# Tuning an antibody against a DUF2489 protein, swap by swap

The target is a DUF2489 domain-containing protein from Gammaproteobacteria.

Target sequence: MDRIFTNESELKRYASKAIELAGSLLESDADYLENVLELNSIGNRLVGEVWETEFHVFGVIASDTDHLPTKRVRPLCSATMLEKSDDELREIISSYRTEVSDACRRILSKYQNV

Starting antibody Fv: VH: QVQLVESGGGLIQPGGSLRLSCAASGFNLRHFSMSWVRQAPGKGLEWVSVISDRGSTSYADSVKGRFTISRDNSKNTLYLQMNSLRAEDTAVYYCARVSLETPSLLYWGQGTLVTVSS VL: QSALTQPPSASGSPGQSVTISCTGTSSDIGGDNYVSWYQQHPGKAPKLMIYEDSERFSGVPDRFSGSKSGNTASLTVSGLQAEDEADYYCSSNIDDSYILVFGGGTKLTVL

This is the structural model for those sequences.
Amino acid sequence: MDRIFTNESELKRYASKAIELAGSLLESDADYLENVLELNSIGNRLVGEVWETEFHVFGVIASDTDHLPTKRVRPLCSATMLEKSDDELREIISSYRTEVSDACRRILSKYQNV
Amino acid sequence: QVQLVESGGGLIQPGGSLRLSCAASGFNLRHFSMSWVRQAPGKGLEWVSVISDRGSTSYADSVKGRFTISRDNSKNTLYLQMNSLRAEDTAVYYCARVSLETPSLLYWGQGTLVTVSS
Amino acid sequence: QSALTQPPSASGSPGQSVTISCTGTSSDIGGDNYVSWYQQHPGKAPKLMIYEDSERFSGVPDRFSGSKSGNTASLTVSGLQAEDEADYYCSSNIDDSYILVFGGGTKLTVL
Repeated sequence: MDRIFTNESELKRYASKAIELAGSLLESDADYLENVLELNSIGNRLVGEVWETEFHVFGVIASDTDHLPTKRVRPLCSATMLEKSDDELREIISSYRTEVSDACRRILSKYQNV
Repeated sequence: QVQLVESGGGLIQPGGSLRLSCAASGFNLRHFSMSWVRQAPGKGLEWVSVISDRGSTSYADSVKGRFTISRDNSKNTLYLQMNSLRAEDTAVYYCARVSLETPSLLYWGQGTLVTVSS
Repeated sequence: QSALTQPPSASGSPGQSVTISCTGTSSDIGGDNYVSWYQQHPGKAPKLMIYEDSERFSGVPDRFSGSKSGNTASLTVSGLQAEDEADYYCSSNIDDSYILVFGGGTKLTVL
């Protein structure tokens, strides 16, 4: 019986992606919201509920940003809407930067080398 | 930008009551534990109280039974109700945002002065 | 509530290093707890410098470092500059809780 859908294989794939995204957030603000939202989704897969885990802050940001356009949605938004949304996103990034950085470092430490 | 602004301090007689407010901006208060810390004139920092994001509270022994910490997430505001005030409660009162991951106080307000004097 | 013990003062010349100690008990610093360090200039609110024993807060220069061994935590300020002249407070949580205790503070003078 082939075990192509084993929990271990999925966990390794999600852990590898989490490491990649955590590294990206530590290096730059490029695609910040998209990377945070993906880490929230991956965190739910890796640890179940993200609260009080290394993924906690991504859940917080996802909750606070659910009204902001992602990269895919931006072309559908007016210039005025994007300006206001980008101002708000900059404030969110500034407000959570320490917690995001700490979470990213914990992810790198926990999931490196399985 | 994270900002915390305390208000409600002033001069009060011993045995009186005051309510301090801490207006938060730049973040949603609902996600965070919040703390009060005080500093008597010319003295060091003294932890007063903390309230969790779920409403659980703790107090320093020196204020237990007289002070009540509370929050109103819809107004993004933290409160400290201070009853049965004593001269030793004279201090600058700071509110602070607690880290999501550790009990560290990441951001502080500028403080509000409470003076308890006859 | 026991206070953490700090020296009341410390001093150093510009460019030198100063270490400020903070001693507690097994219920706080010596337990499974976290030490933080706060800087306060006269008339200003405290500002977080170090948390989780040794992690620098955002914007804090790397000449500030923290460490912990047993019941004692240390803040080291290397390459002293005039703006480092301030009061420094350590803190620890107690018994893996969000209850905090502070040290009495250390006045750092840059000579």

All structures and binding changes here are computed predictions, unconfirmed by measurement. Residues are numbered sequentially along each chain, with H: marking heavy, L: light, and no prefix the target.

## 1. H:R97 and H:L106

What happens with R to P at position H:97 and L to K at position H:106? The arginine hydrogen-bonds to S95 and forms a salt bridge with E99, while the leucine grazes T98 and E99.

Result: The variant ranks far worse than the starting design, which remains the reference. No reliable complex is predicted. Losing arginine's polar contacts is a plausible cause, though either swap could contribute.

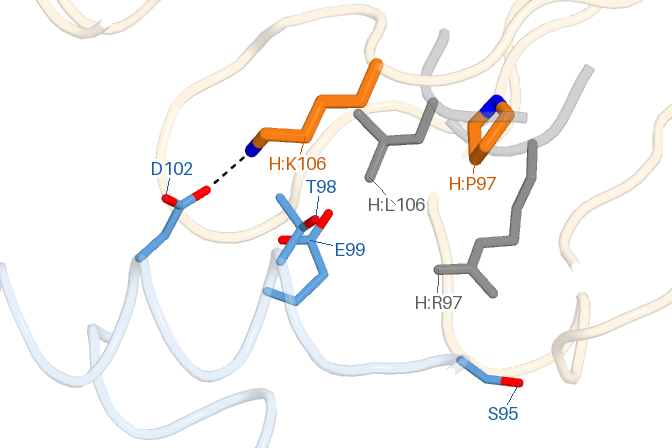
R to P at H:97 and L to K at H:106 near S95, T98, E99 and D102, with old side chains gray, new ones orange and target residues blue. In every panel, a dashed line is a polar contact in that particular model; a bond that most other predictions lack is treated as absent in the text.

## 2. H:F32

H:F32 rests against Y96. What does F to H at position H:32 do?

Result: It ranks better and becomes the reference. Histidine keeps the packing and adds a hydrogen bond to Y96, so a polar ring seems to suit this spot. Other contacts shift: H:L100 reaches H56 and V60, while H:R30 loses its salt bridge to D64.

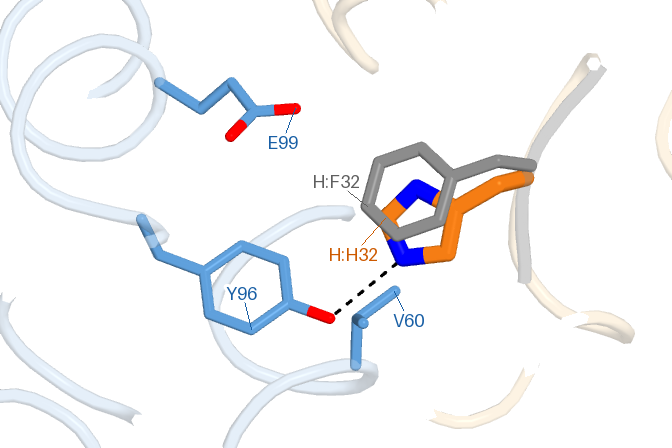
F to H at H:32 beside V60, Y96 and E99.

## 3. H:S99 and H:E101

How about S to M at position H:99 with E to I at position H:101? The serine only brushes E99. The glutamate salt-bridges to R106 and lies against E99 and D102.

Result: The pair ranks better, and both swaps carry forward. Methionine packs against E99 and D102, and isoleucine against E52, H56 and R106. Added packing and less negative charge beside acidic residues probably outweigh the lost salt bridge, although neither swap is tested alone.

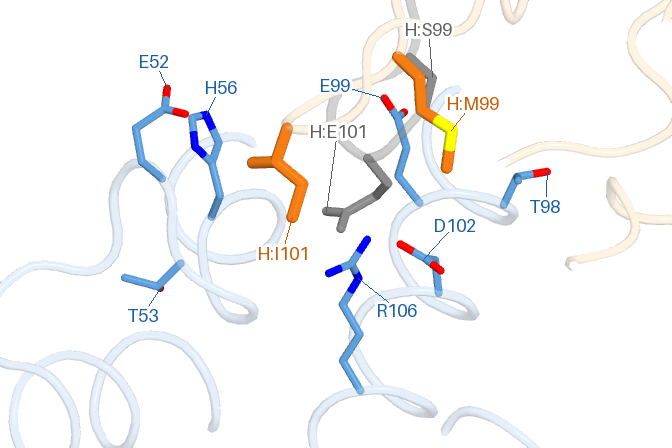
S to M at H:99 and E to I at H:101 among E52, H56, E99, D102 and R106.

## 4. L:D28

Does D to N at position L:28 matter? The aspartate makes no lasting target contact.

Result: The ranking is about level, so the reference stays. Asparagine also lacks steady contact, which may explain why the charge matters little.

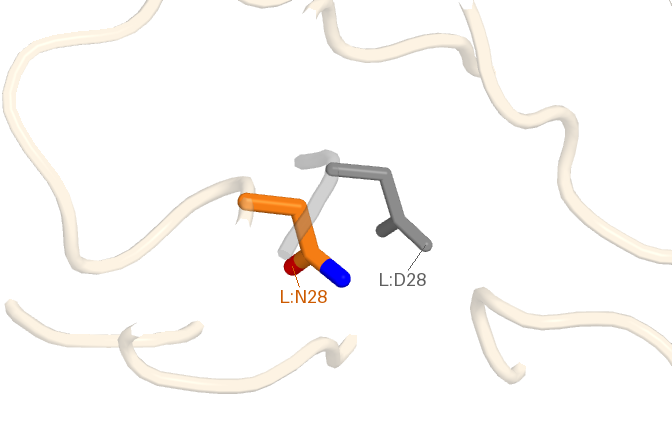
D to N at L:28, with no target residue nearby.

## 5. H:L106 and H:Y107

H:L106 sits against T98 and E99, and H:Y107 hydrogen-bonds to the S95 backbone. What follows from L to I at position H:106 and Y to F at position H:107?

Result: This variant ranks about the same and is not kept. Isoleucine preserves the packing, phenylalanine merely skims S95, and H:I101 loses touch with E52. The tyrosine's hydrogen bond appears dispensable.

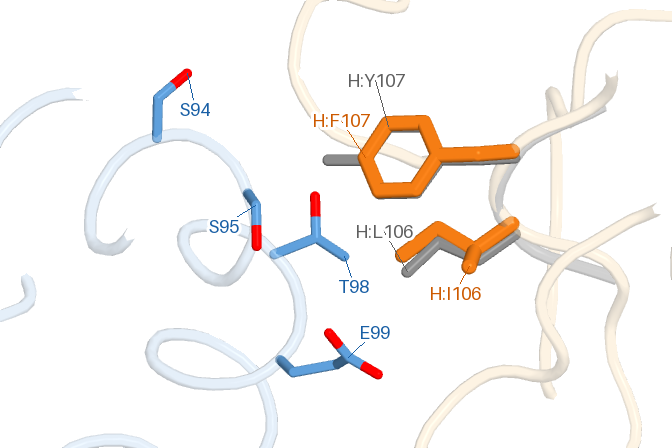
L to I at H:106 and Y to F at H:107 near S94, S95, T98 and E99.

## 6. H:L100 and L:E52

What about L to F at position H:100 with E to M at position L:52? The leucine nestles among H56, V57, V60, Y96 and E99, its backbone hydrogen-bonding to E99. The glutamate pairs with R106 but lies near the similarly charged D102.

Result: The combination ranks far worse and is dropped. With no dependable binding mode to inspect, crowding by the ring and loss of the salt bridge are only possibilities.

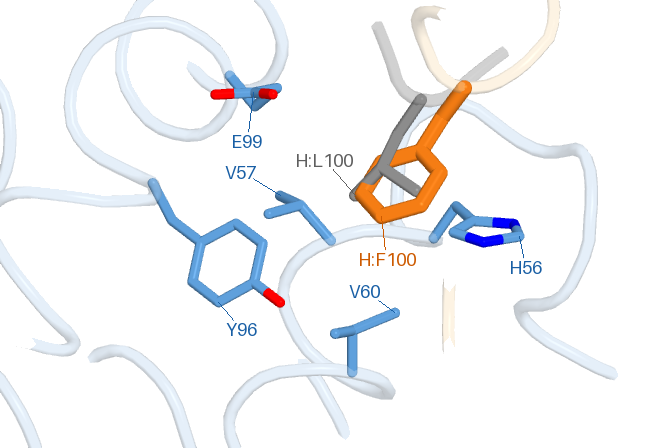
L to F at H:100 among H56, V57, V60, Y96 and E99.

## 7. H:N28 and H:I101

H:N28 hydrogen-bonds to D64, and H:I101 touches E52, H56 and R106. How do N to D at position H:28 and I to L at position H:101 fare?

Result: They rank worse, leaving the reference in place. Leucine keeps isoleucine's partners, but aspartate puts negative charge beside D64, which loses its bonds to H:R30 and H:H31. Repulsion is the likelier explanation.

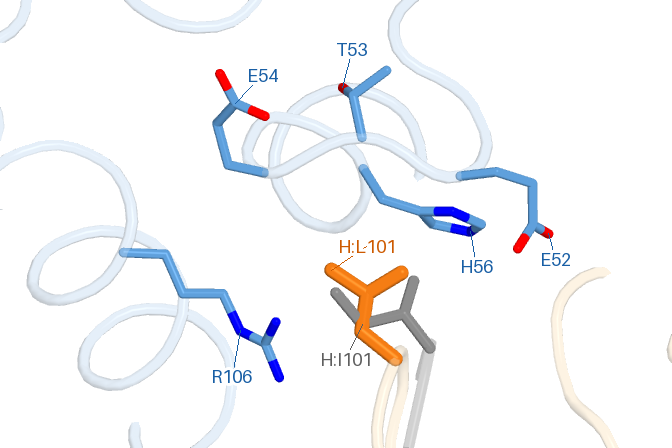
I to L at H:101 near E52, H56 and R106.

## 8. H:Y107

What does Y to K at position H:107 change? The tyrosine hydrogen-bonds to the backbone of S95.

Result: Lysine ranks worse and is set aside. It finds no steady partner on the target. Since phenylalanine is tolerated in variant 5, the missing ring or added charge probably matters more than the lost bond.

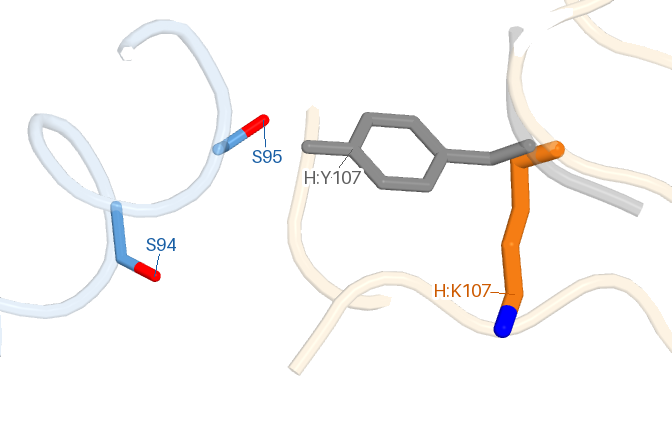
Y to K at H:107 beside S94 and S95.

## 9. H:G26 and H:R97

H:G26 lightly touches E91 and S95, while H:R97 bonds to S95 and E99. What comes of G to D at position H:26 and R to T at position H:97?

Result: The variant ranks far worse, and neither swap stays. Aspartate sits near the acidic E91, and threonine replaces none of arginine's contacts. Both may hurt, and variant 1 also suggests that the arginine matters.

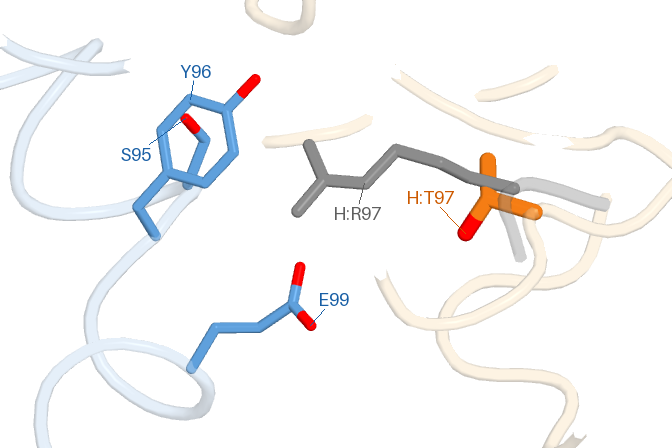
R to T at H:97 near S95, Y96 and E99.

## 10. H:S52

H:S52 has no stable target contact. Does S to T at position H:52 make a difference?

Result: The rank hardly moves, and the reference stands. Threonine likewise stays off the target, a likely reason, although H:L100 loses contact with V60.

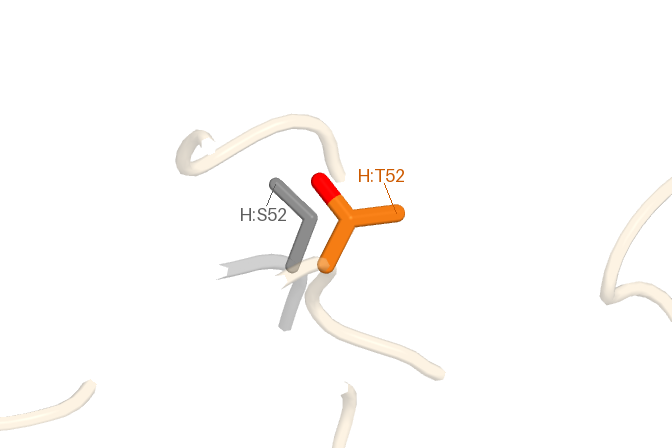
S to T at H:52, with no target residue in range.

## 11. H:L100 and H:Y107

What happens with L to Y at position H:100 and Y to I at position H:107? The leucine contacts the patch around V57, and the original tyrosine bonds to the S95 backbone.

Result: This pair ranks far worse and is discarded. No convincing complex emerges. As in variant 6, an aromatic ring may be too bulky at H:100, though losing the ring at H:107 could contribute.

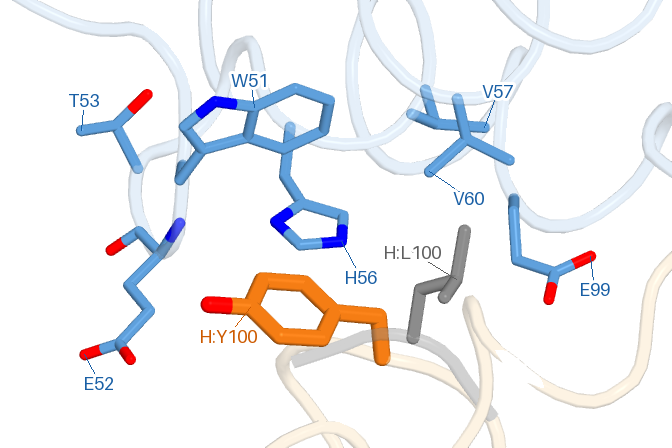
L to Y at H:100 near W51, H56, V57, V60 and E99.

## 12. H:L100 and L:E52

How do L to N at position H:100 and E to P at position L:52 compare with the reference? There, leucine's neighbors include V57 and V60, and glutamate pairs with R106.

Result: They rank far worse and are not adopted. The bound arrangement is uncertain. Polar asparagine may suit the valines poorly, while proline removes a charge and could distort its loop.

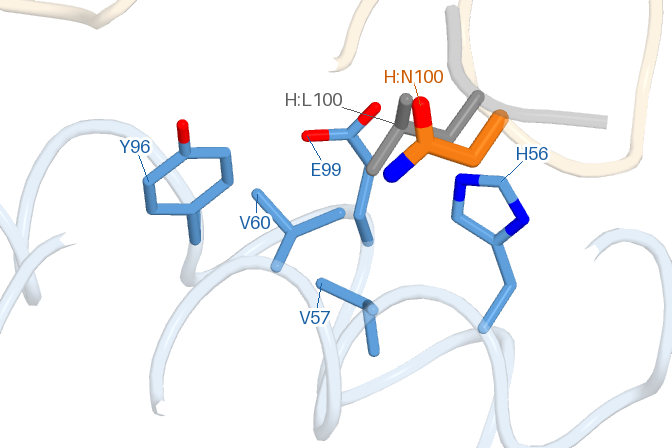
L to N at H:100 among H56, V57, V60, Y96 and E99.

## 13. H:F27

H:F27 makes glancing contact with S95 and Y96. What does F to L at position H:27 do?

Result: Leucine ranks worse, so phenylalanine stays. The new side chain has no steady target contact, H:R97 stops hydrogen-bonding to S95, and H:M99 leaves D102. The ring may help position neighboring residues.

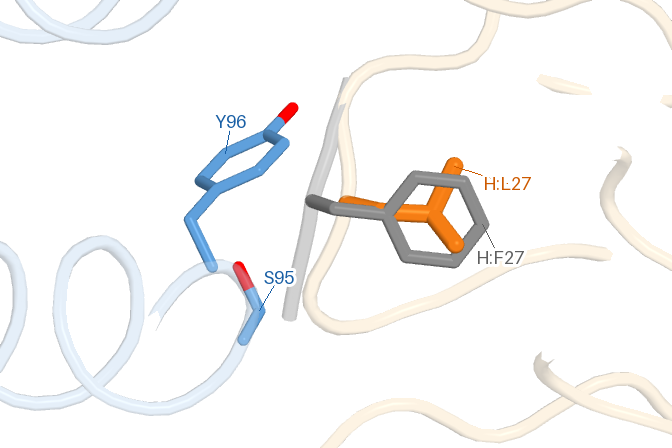
F to L at H:27 beside S95 and Y96.

## 14. L:F57 and L:D96

What about F to I at position L:57 with D to S at position L:96? The phenylalanine leans on T98, and the aspartate has no regular target partner.

Result: The variant ranks better and becomes the reference. Isoleucine still meets T98, and serine stays off the target. Elsewhere, L:E52 gains a salt bridge to R105 and no longer sits close to D102, and the H:G26 backbone bonds to E91. H:L100 loses V60, and H:T102 loses a hydrogen bond to R106. Improved charge pairing may help, but neither swap can be credited alone.

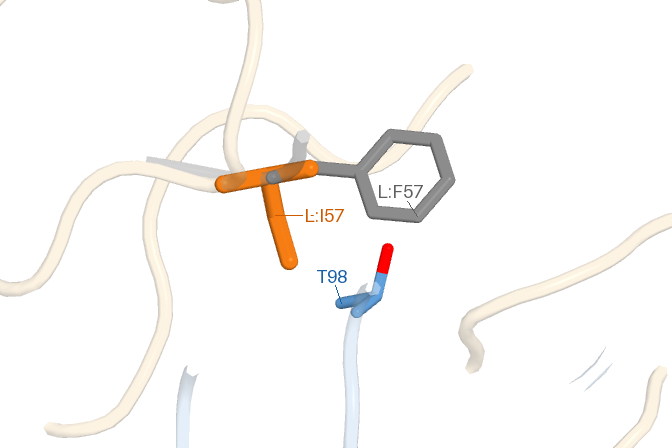
F to I at L:57 beside T98.

## 15. L:D32

L:D32 makes no persistent target contact. What follows from D to G at position L:32?

Result: It ranks about even, leaving the reference unchanged. Glycine makes no steady contact either, consistent with a position outside the interface.

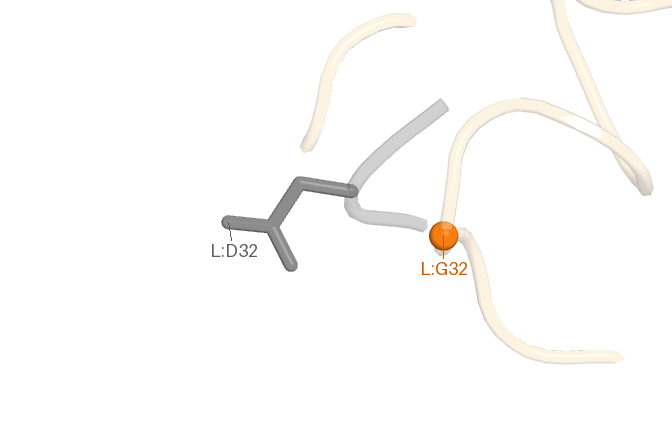
D to G at L:32, with no target residue close by.

## What this target wants

Variant 14 is the overall best and ranks far better than the start in predicted binding. It carries H:H32, H:M99, H:I101, L:I57 and L:S96, and its interface is confidently modelled.

Final sequence: VH: QVQLVESGGGLIQPGGSLRLSCAASGFNLRHHSMSWVRQAPGKGLEWVSVISDRGSTSYADSVKGRFTISRDNSKNTLYLQMNSLRAEDTAVYYCARVMLITPSLLYWGQGTLVTVSS VL: QSALTQPPSASGSPGQSVTISCTGTSSDIGGDNYVSWYQQHPGKAPKLMIYEDSERISGVPDRFSGSKSGNTASLTVSGLQAEDEADYYCSSNIDSSYILVFGGGTKLTVL

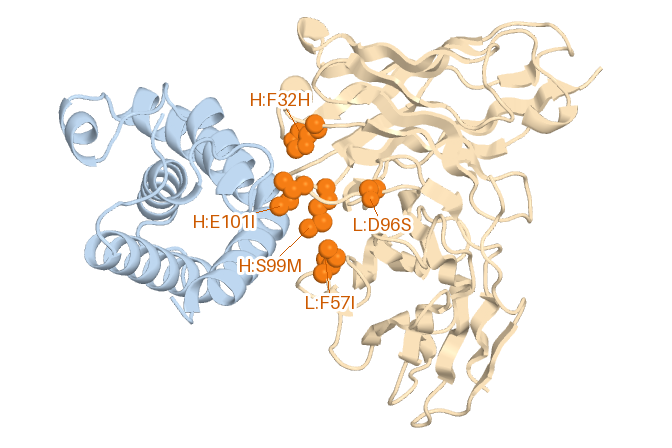
The final complex, with the target pale blue, the binder pale orange and changed side chains as orange spheres.

The predictions favor a nonpolar center: H:L100 against H56, V57, Y96 and E99, flanked by methionine at H:99 and isoleucine at H:101. Aliphatic side chains at H:106 and L:57 cover T98.

Around it, they favor matched polar partners. H:R97 holds S95 and E99, H:H32 bonds to Y96, and H:N28, H:R30 and H:H31 engage D64. L:Y51 bonds to D102, while acidic L:E52 and L:E55 meet the basic patch of R105 and R106.

They disfavor acidic residues facing D64 or E91, and losing the rings at H:27 or H:107. Replacing H:R97, or making H:100 aromatic or polar, also looks costly, though the evidence for these swaps and the acidic ones comes only from paired changes.